Client: The surface this binder covers is an exposed strand, with neighbouring helices and loops, on a HAD family hydrolase from an unclassified Mesorhizobium.

The target sequence is: MGADTLKHFIFDCDDVLLDWVGGFRDFLVEIGHTPAEPRPRDWSMAEWIGIEDAATFRLIEIFNSSPAFGQLKPYDDALEMVRQLKDEGHTLTVLTSCSDDPSIVNRRVQNLRDCFGDAFPRVICLPLGQSKSQWLEVLRPGIWIEDNYKNALCGERAGHKTFILRRPHNRKHEIDGVDDVVTWVGTLAEVI

The starting binder is: MKRYLIRSFGAYIYIEDDDDDDDDDDDDDDELKEILEYINKLRKRNGKPPIKKKDIPGPDSER

Structure prediction before any mutation:
């Protein structure tokens, strides 16, 4: 007999399960655009790299279209948490901003399988720029885990119990004393 | 293991469905059924007709 209450966990992927910032940094180093700081300190990747927004978006598109996008490393706490939730019989779904190109989508799916096995039988991949709110509104109520404050609020408004995972790039929102509608955690272990 | 890739609203929805289960629970292999309910809820909200299992390309049919 597993946990007394089986739940539905909905995960963002980038910088929650898979280290996208780390992969993108490695790409930037390889092409000669090494950022001065090892990690972004806010949401602006352009500020982190020291180039304009349009060039940053082009670099992100190039990276996301590359084989390296399918070789992102998992976080250790994600490996541990996902293994535990699967062993306990919970339902796990990934809801991620990814691409409208099926080859890129397949790389994301394969990366998740390589890291987590068959833990994610449902992976919803949105084109970049599409809001997660419509999907959060139709998915049955569960636990939503994000690193983006705006996306976290969408899940809370849609009736999910929402956790936001601290990362260097989202610390500004926590420090600014934003409302306590969502629960901030330092590691995924704190969600369970 | 059956694998599906469904396109709706510009999104791609990847599904793995366990086809090895032959027990009395006739819903064990219905990951696809549950996700279709979500897709069709969204389609109804947007004035589109529902899609059914027969409308989806077969397992492993990434083309």

How does it sit there?

Consultant: The binder's second strand pairs with the target strand through backbone hydrogen bonds, while its helix lies over target Trp135 and Val138. All structures and outcomes here are computed, and nothing about binding is measured. Each step makes substitutions in the template, meaning the best binder so far.

Client: What happens with Gly10Lys and Ser61Phe?

Consultant: The pair comes out behind in the prediction. Glycine only grazes the target, whereas lysine rests against target Pro127, and Phe61 merely brushes target Asn106. Meanwhile, binder Phe9 loses its hydrogen bond to target Gln130, and binder Ala11 leaves target Leu126. A long side chain may unsettle this loop, though the substitutions can't be judged separately.

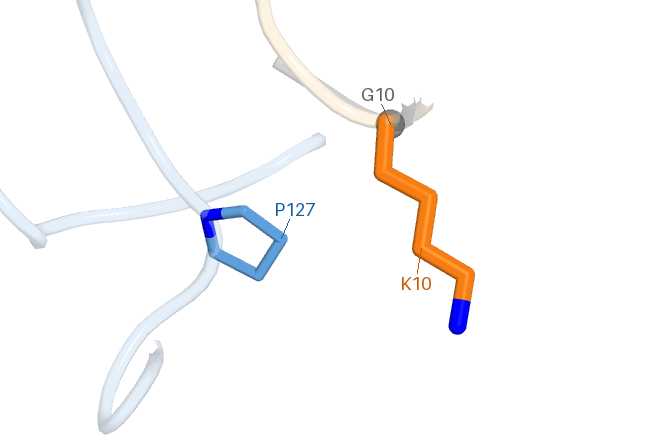
Gly10Lys beside target Pro127, with the old residue gray, the new one orange and the target's residues blue. The close-ups each come from a single predicted structure, whose polar contacts are dashed; the description keeps to bonds found in a majority of the models.

Client: And Tyr38Leu with Ser61Phe?

Consultant: That is about level by the score, so the template stays. Binder Tyr38 lies against target Val138, Leu139 and Arg140, hydrogen-bonding to the arginine. Leucine gives up Arg140 but reaches target Trp135, as binder Phe9 now does too. New greasy contact plausibly offsets the lost bond. Phe61 again hardly engages.

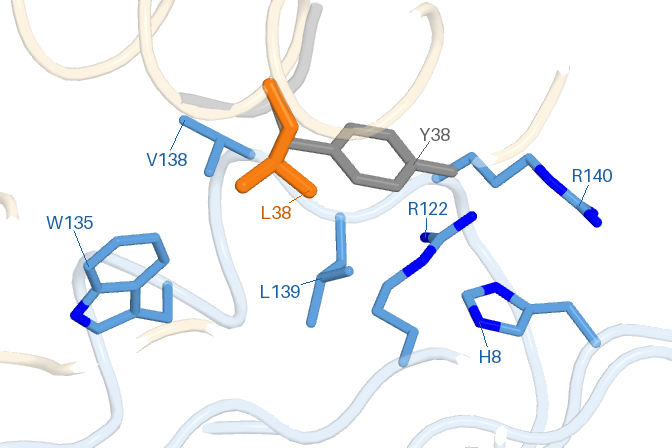
Tyr38Leu with target Trp135, Val138, Leu139 and Arg140.

Client: What about Glu16Gln and Lys41Arg?

Consultant: The prediction is essentially unchanged, and neither is kept. Glutamine gives up the salt bridge to target Arg113 but hydrogen-bonds to target Asp118, and the backbone pairing with target Pro121 survives. Arg41 stays against target Val138 and adds a hydrogen bond to its backbone. These polar exchanges may roughly cancel.

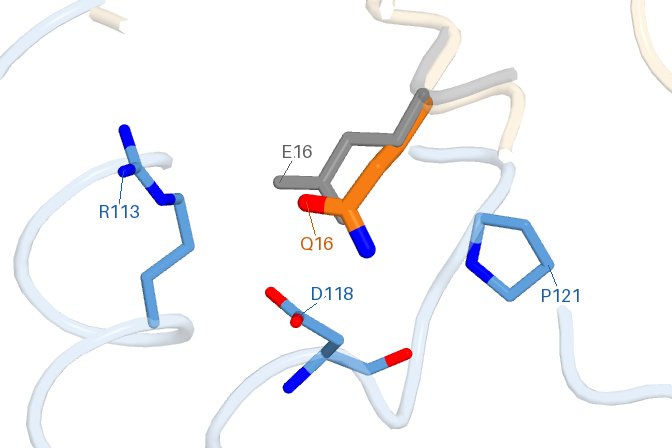
Glu16Gln with target Arg113, Asp118 and Pro121.

Client: How do Leu5Asn and Asn46Met fare?

Consultant: By the score, they are inferior. Leu5 only skims target Val105 and Asn106, and asparagine skims just the latter. Met46 loses a faint contact with target Gln134. Binder Ile35 gains target Ile124 and Trp135, but binder Phe9 and Ala11 lose their holds on Gln130 and Leu126. That suggests an indirect effect on how the binder's strands sit.

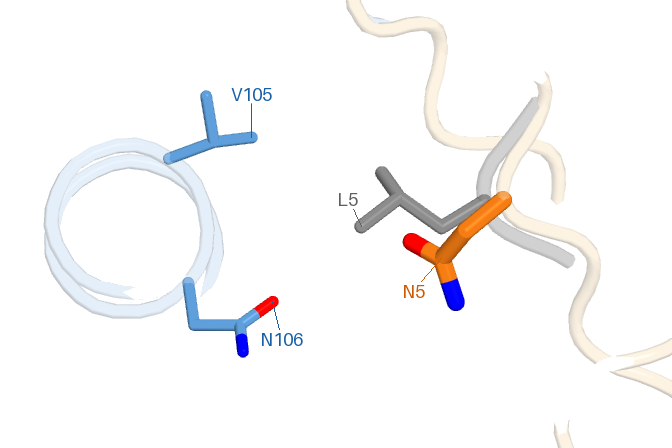
Leu5Asn near target Val105 and Asn106.

Client: Suppose we take Arg3Tyr and Ile15Leu?

Consultant: This variant comes out behind in the prediction. Tyrosine removes a positive charge near target Arg113, which pairs with binder Glu62, but makes no lasting contact itself. Leu15 meets target Arg122 as isoleucine does. However, binder Glu31, Tyr38 and Ile39 lose packing against target Pro121, Arg140 and Trp135, respectively. A less snug helix may outweigh the relief of charge repulsion.

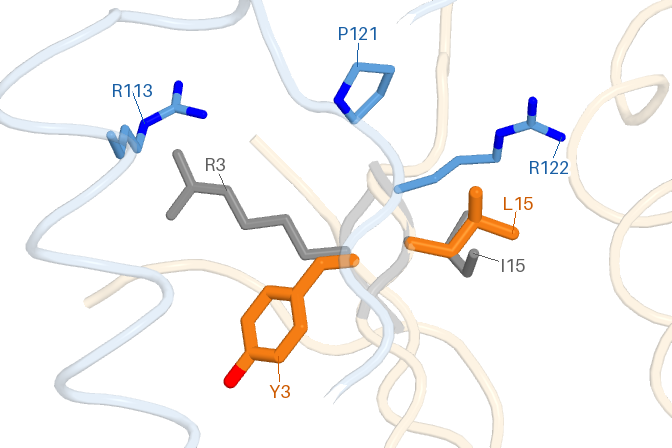
Ile15Leu and Arg3Tyr with target Arg113, Pro121 and Arg122.

Client: What do Leu5Tyr and Glu34Tyr give?

Consultant: A design far inferior by the score, with no reliable placement on the target. In the template, binder Glu34 forms salt bridges with target Arg122 and Arg140, which a neutral tyrosine cannot do. That is a plausible cause, but a bulky ring at position 5 could also disturb the fold.

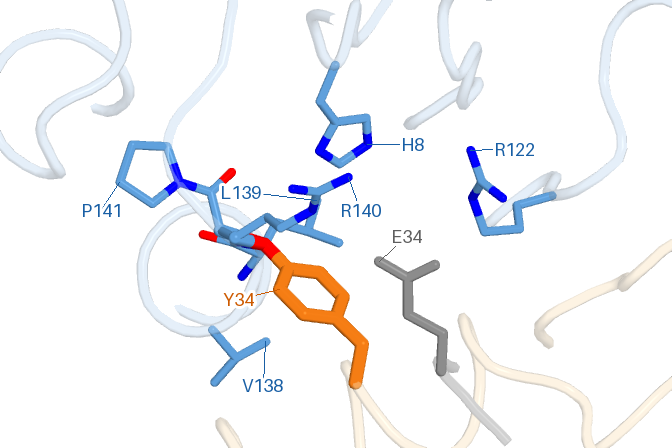
Glu34Tyr with target Arg122, Arg140 and their neighbours.

Client: And Ile15Val with Ser61Phe?

Consultant: This pair comes out ahead in the prediction and becomes the template. Isoleucine presses on target Arg122, whereas the smaller valine only grazes target Pro121. Phe61 brushes target Asn106, where serine has no steady partner. These contacts don't explain the gain. Valine suits strands, and Phe61 brings no improvement in its earlier pairings, but neither substitution appears alone.

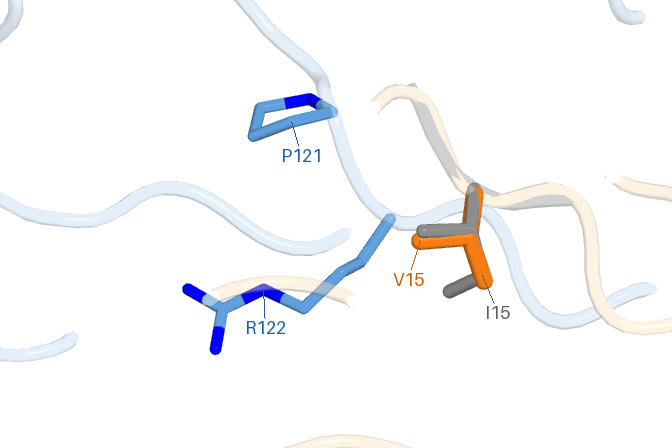
Ile15Val beside target Pro121 and Arg122.

Client: From there, what about Tyr14Val and Ile39Met?

Consultant: They fall far behind in the prediction, which cannot place the binder with confidence. Binder Tyr14 covers target Val109 and Val123 while its backbone pairs with Val123, and binder Ile39 rests on target Trp135. Valine offers much less surface than the ring, and methionine is more flexible than isoleucine, so both hydrophobic contacts may suffer.

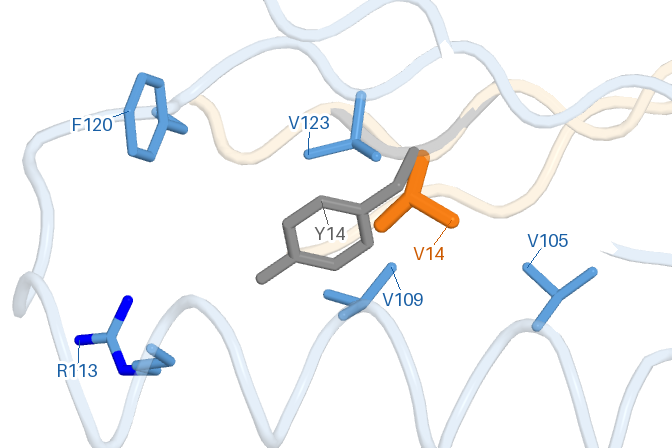
Tyr14Val with target Val109, Val123 and nearby residues.

Client: How about Glu16Leu and Tyr38Arg?

Consultant: The result is inferior by the score. Leu16 keeps the backbone pairing with target Pro121 and touches target Asp118, but loses the Arg113 salt bridge without the replacement hydrogen bonds glutamine makes. Arg38 bonds to the backbone of target Val138, yet trades tyrosine's hydrogen bond to target Arg140 for a like charge beside it. Either mismatch could contribute.

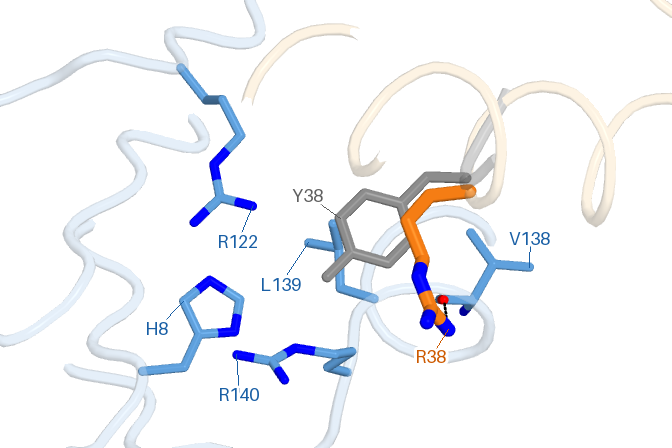
Tyr38Arg with target Val138, Leu139 and Arg140.

Client: What comes of Tyr14Lys and Phe61Leu?

Consultant: The design is far inferior by the score and has no dependable bound position. Lysine would replace the ring on the target's two valines with a positive charge close to target Arg113. Since binder Phe61 scarcely meets the target, I suspect position 14, without being able to isolate it.

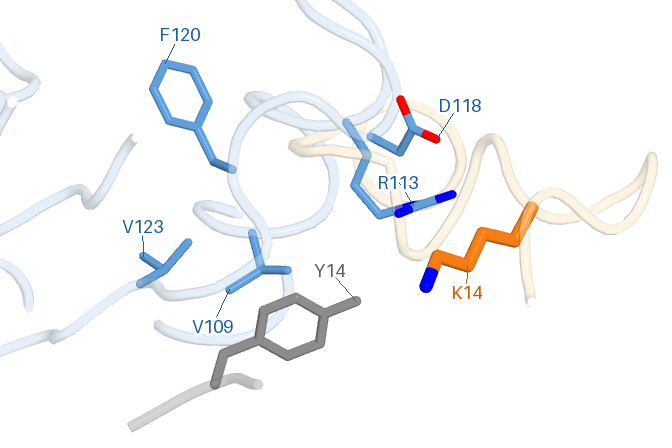
Tyr14Lys overlaid on the template's pose, with target Val109, Arg113 and Val123.

Client: And Gly10Ser with Tyr38Trp?

Consultant: They come out about even in the prediction, leaving the template as it is. Serine packs against target Pro127 and hydrogen-bonds to target Gln130. Tryptophan keeps tyrosine's packing partners and extends to target His8 and Arg122, without the Arg140 hydrogen bond. Binder Phe9 and Ala11 lose their Gln130 and Leu126 contacts, and binder Glu34 its bridge to Arg122, so gains and losses seem to balance.

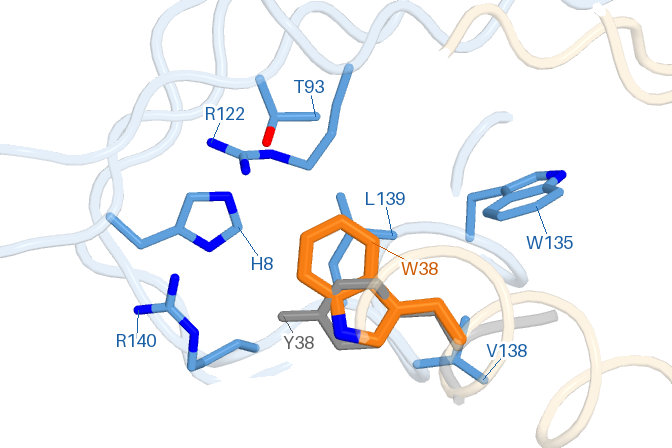
Tyr38Trp with target His8, Arg122, Val138, Leu139 and Arg140.

Client: What about Tyr14Leu and Val15Ile?

Consultant: That combination lands far behind in the prediction. Leu14 still meets target Val109 and Val123 and keeps the backbone pairing, while Ile15 grazes target Pro121 just as valine does. The contacts therefore don't account for the drop. Leucine may cover the patch less well than a flat ring, but restoring isoleucine may also undo the earlier gain.

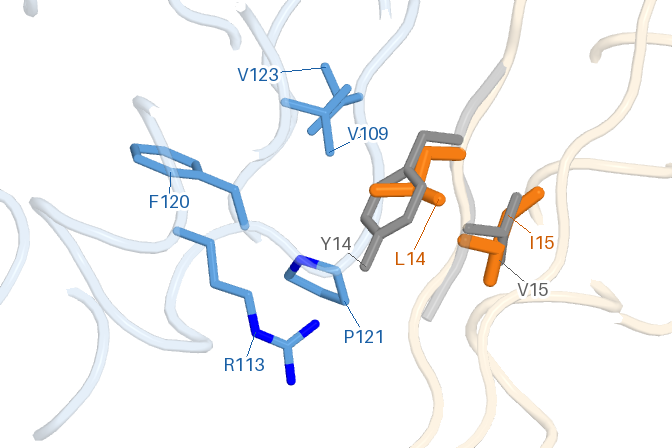
Tyr14Leu and Val15Ile with target Val109, Pro121 and Val123.

Client: How do Leu5Val and Leu42Tyr compare?

Consultant: By the score, they are far inferior. Val5 loses leucine's faint contacts, and Tyr42 meets the same target residues as leucine: Gln134, Trp135 and Val138. Binder Phe9 and Ala11 again lose Gln130 and Leu126. The larger ring might displace the neighbouring loop, or valine might support the fold less well.

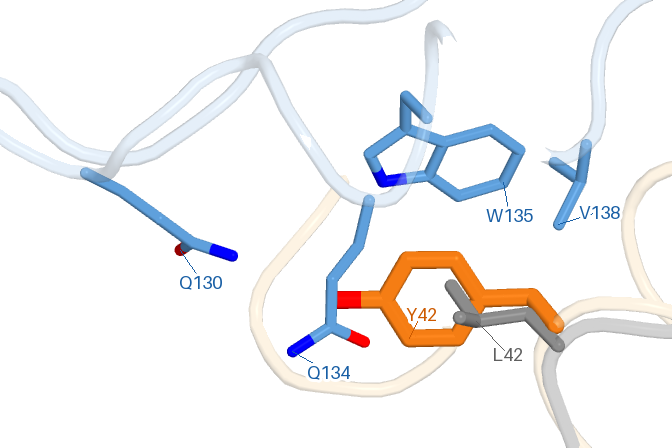
Leu42Tyr with target Gln134, Trp135 and Val138.

Client: And Ala11Trp with Ile35Glu?

Consultant: They come out far behind in the prediction, and no trustworthy complex emerges. Binder Ala11 sits against target Leu126, where tryptophan may not fit. Binder Ile35 packs against target Arg122. Glutamate might seem a natural partner for that arginine, but it removes a hydrophobic side chain and adds charge next to binder Glu31 and Glu34.

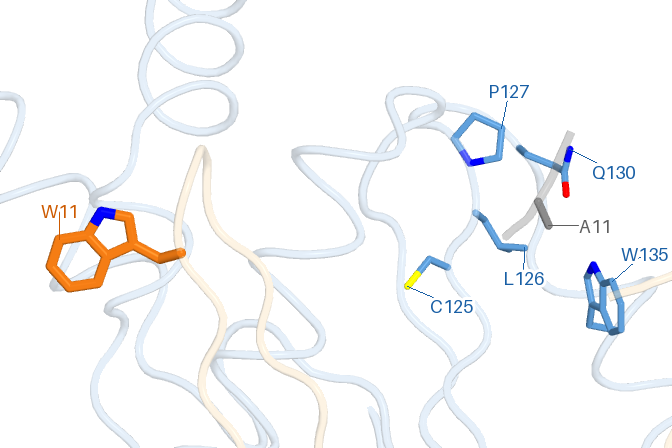
Ala11Trp overlaid on the template's pose, with target Leu126, Pro127 and Trp135.

Client: What happens with Glu31Asn and Arg63Asn?

Consultant: This design is superior by the score and becomes the template. Asn31 replaces the salt bridge to target Arg122 with a hydrogen bond and packing, while staying against target Pro121. Position 63 has no steady contact either way. Binder Ala11 leaves target Leu126, Tyr38 loses its bond to Arg140, and Arg45 stops packing on Val138. A shorter, neutral residue may fit better beside Arg122, though the substitution in the tail could matter too.

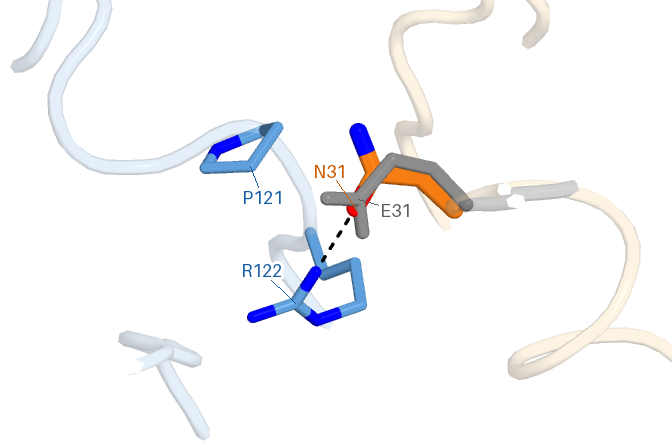
Glu31Asn with target Pro121 and Arg122.

Client: And Gly10Lys with Tyr12His?

Consultant: The pair is far inferior by the score, with the binder's placement left uncertain. Binder Tyr12 lies across target Asp100, Pro102 and Val105, and its backbone pairs with target Cys125. The smaller, more polar histidine may cover that surface poorly. Lys10, replacing a glycine that hardly meets the target, also appears in an earlier setback, so it may share the blame.

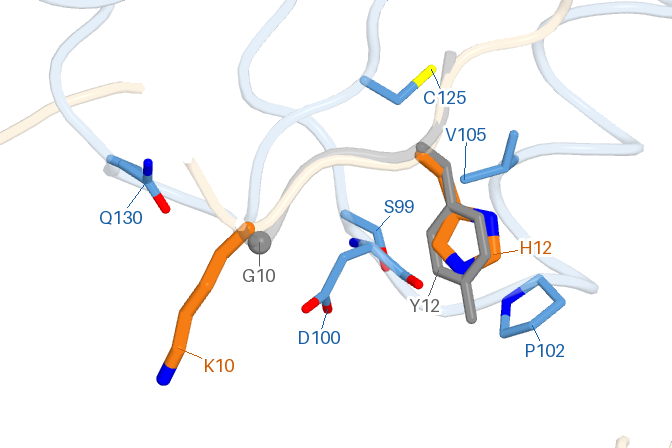
Tyr12His and Gly10Lys with target Asp100, Pro102, Val105 and Gln130.

Client: Which design is best overall?

Consultant: The one carrying Ile15Val, Glu31Asn, Ser61Phe and Arg63Asn. It comes out far ahead of the start in the prediction, with a confidently modelled interface.

Its sequence is: MKRYLIRSFGAYIYVEDDDDDDDDDDDDDDNLKEILEYINKLRKRNGKPPIKKKDIPGPDFEN

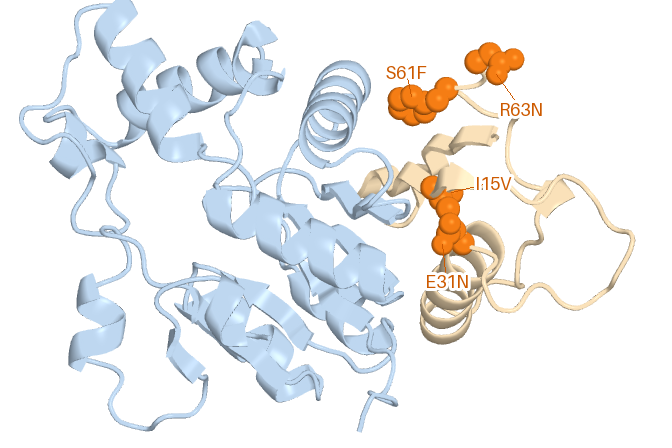
The final complex, with the target pale blue, the binder pale orange and side chains that differ from the start as orange spheres.

Client: So what does this target want from a binder?

Consultant: The predictions favor a strand whose positions 12, 14 and 16 pair with the backbone of target Cys125, Val123 and Pro121. They favor tyrosines at 12 and 14 over the target's proline and valines, and a polar residue at 16, such as glutamate facing target Arg113. Binder Ile13, Ile39 and Leu42 give hydrophobic cover to target Trp135, with Ile35 against target Arg122. Position 38 appears to accept leucine, tyrosine or tryptophan.

Around that core, the best design has valine at 15, asparagine at 31, Glu34 paired with target Arg140, and Arg45 paired with target Glu137. Because every step combines substitutions, the cautions are inferences: avoid replacing the strand tyrosines, adding bulk at 11 or 42, removing the acid at 34, disturbing Leu5, or putting charge at 10, 35 or 38.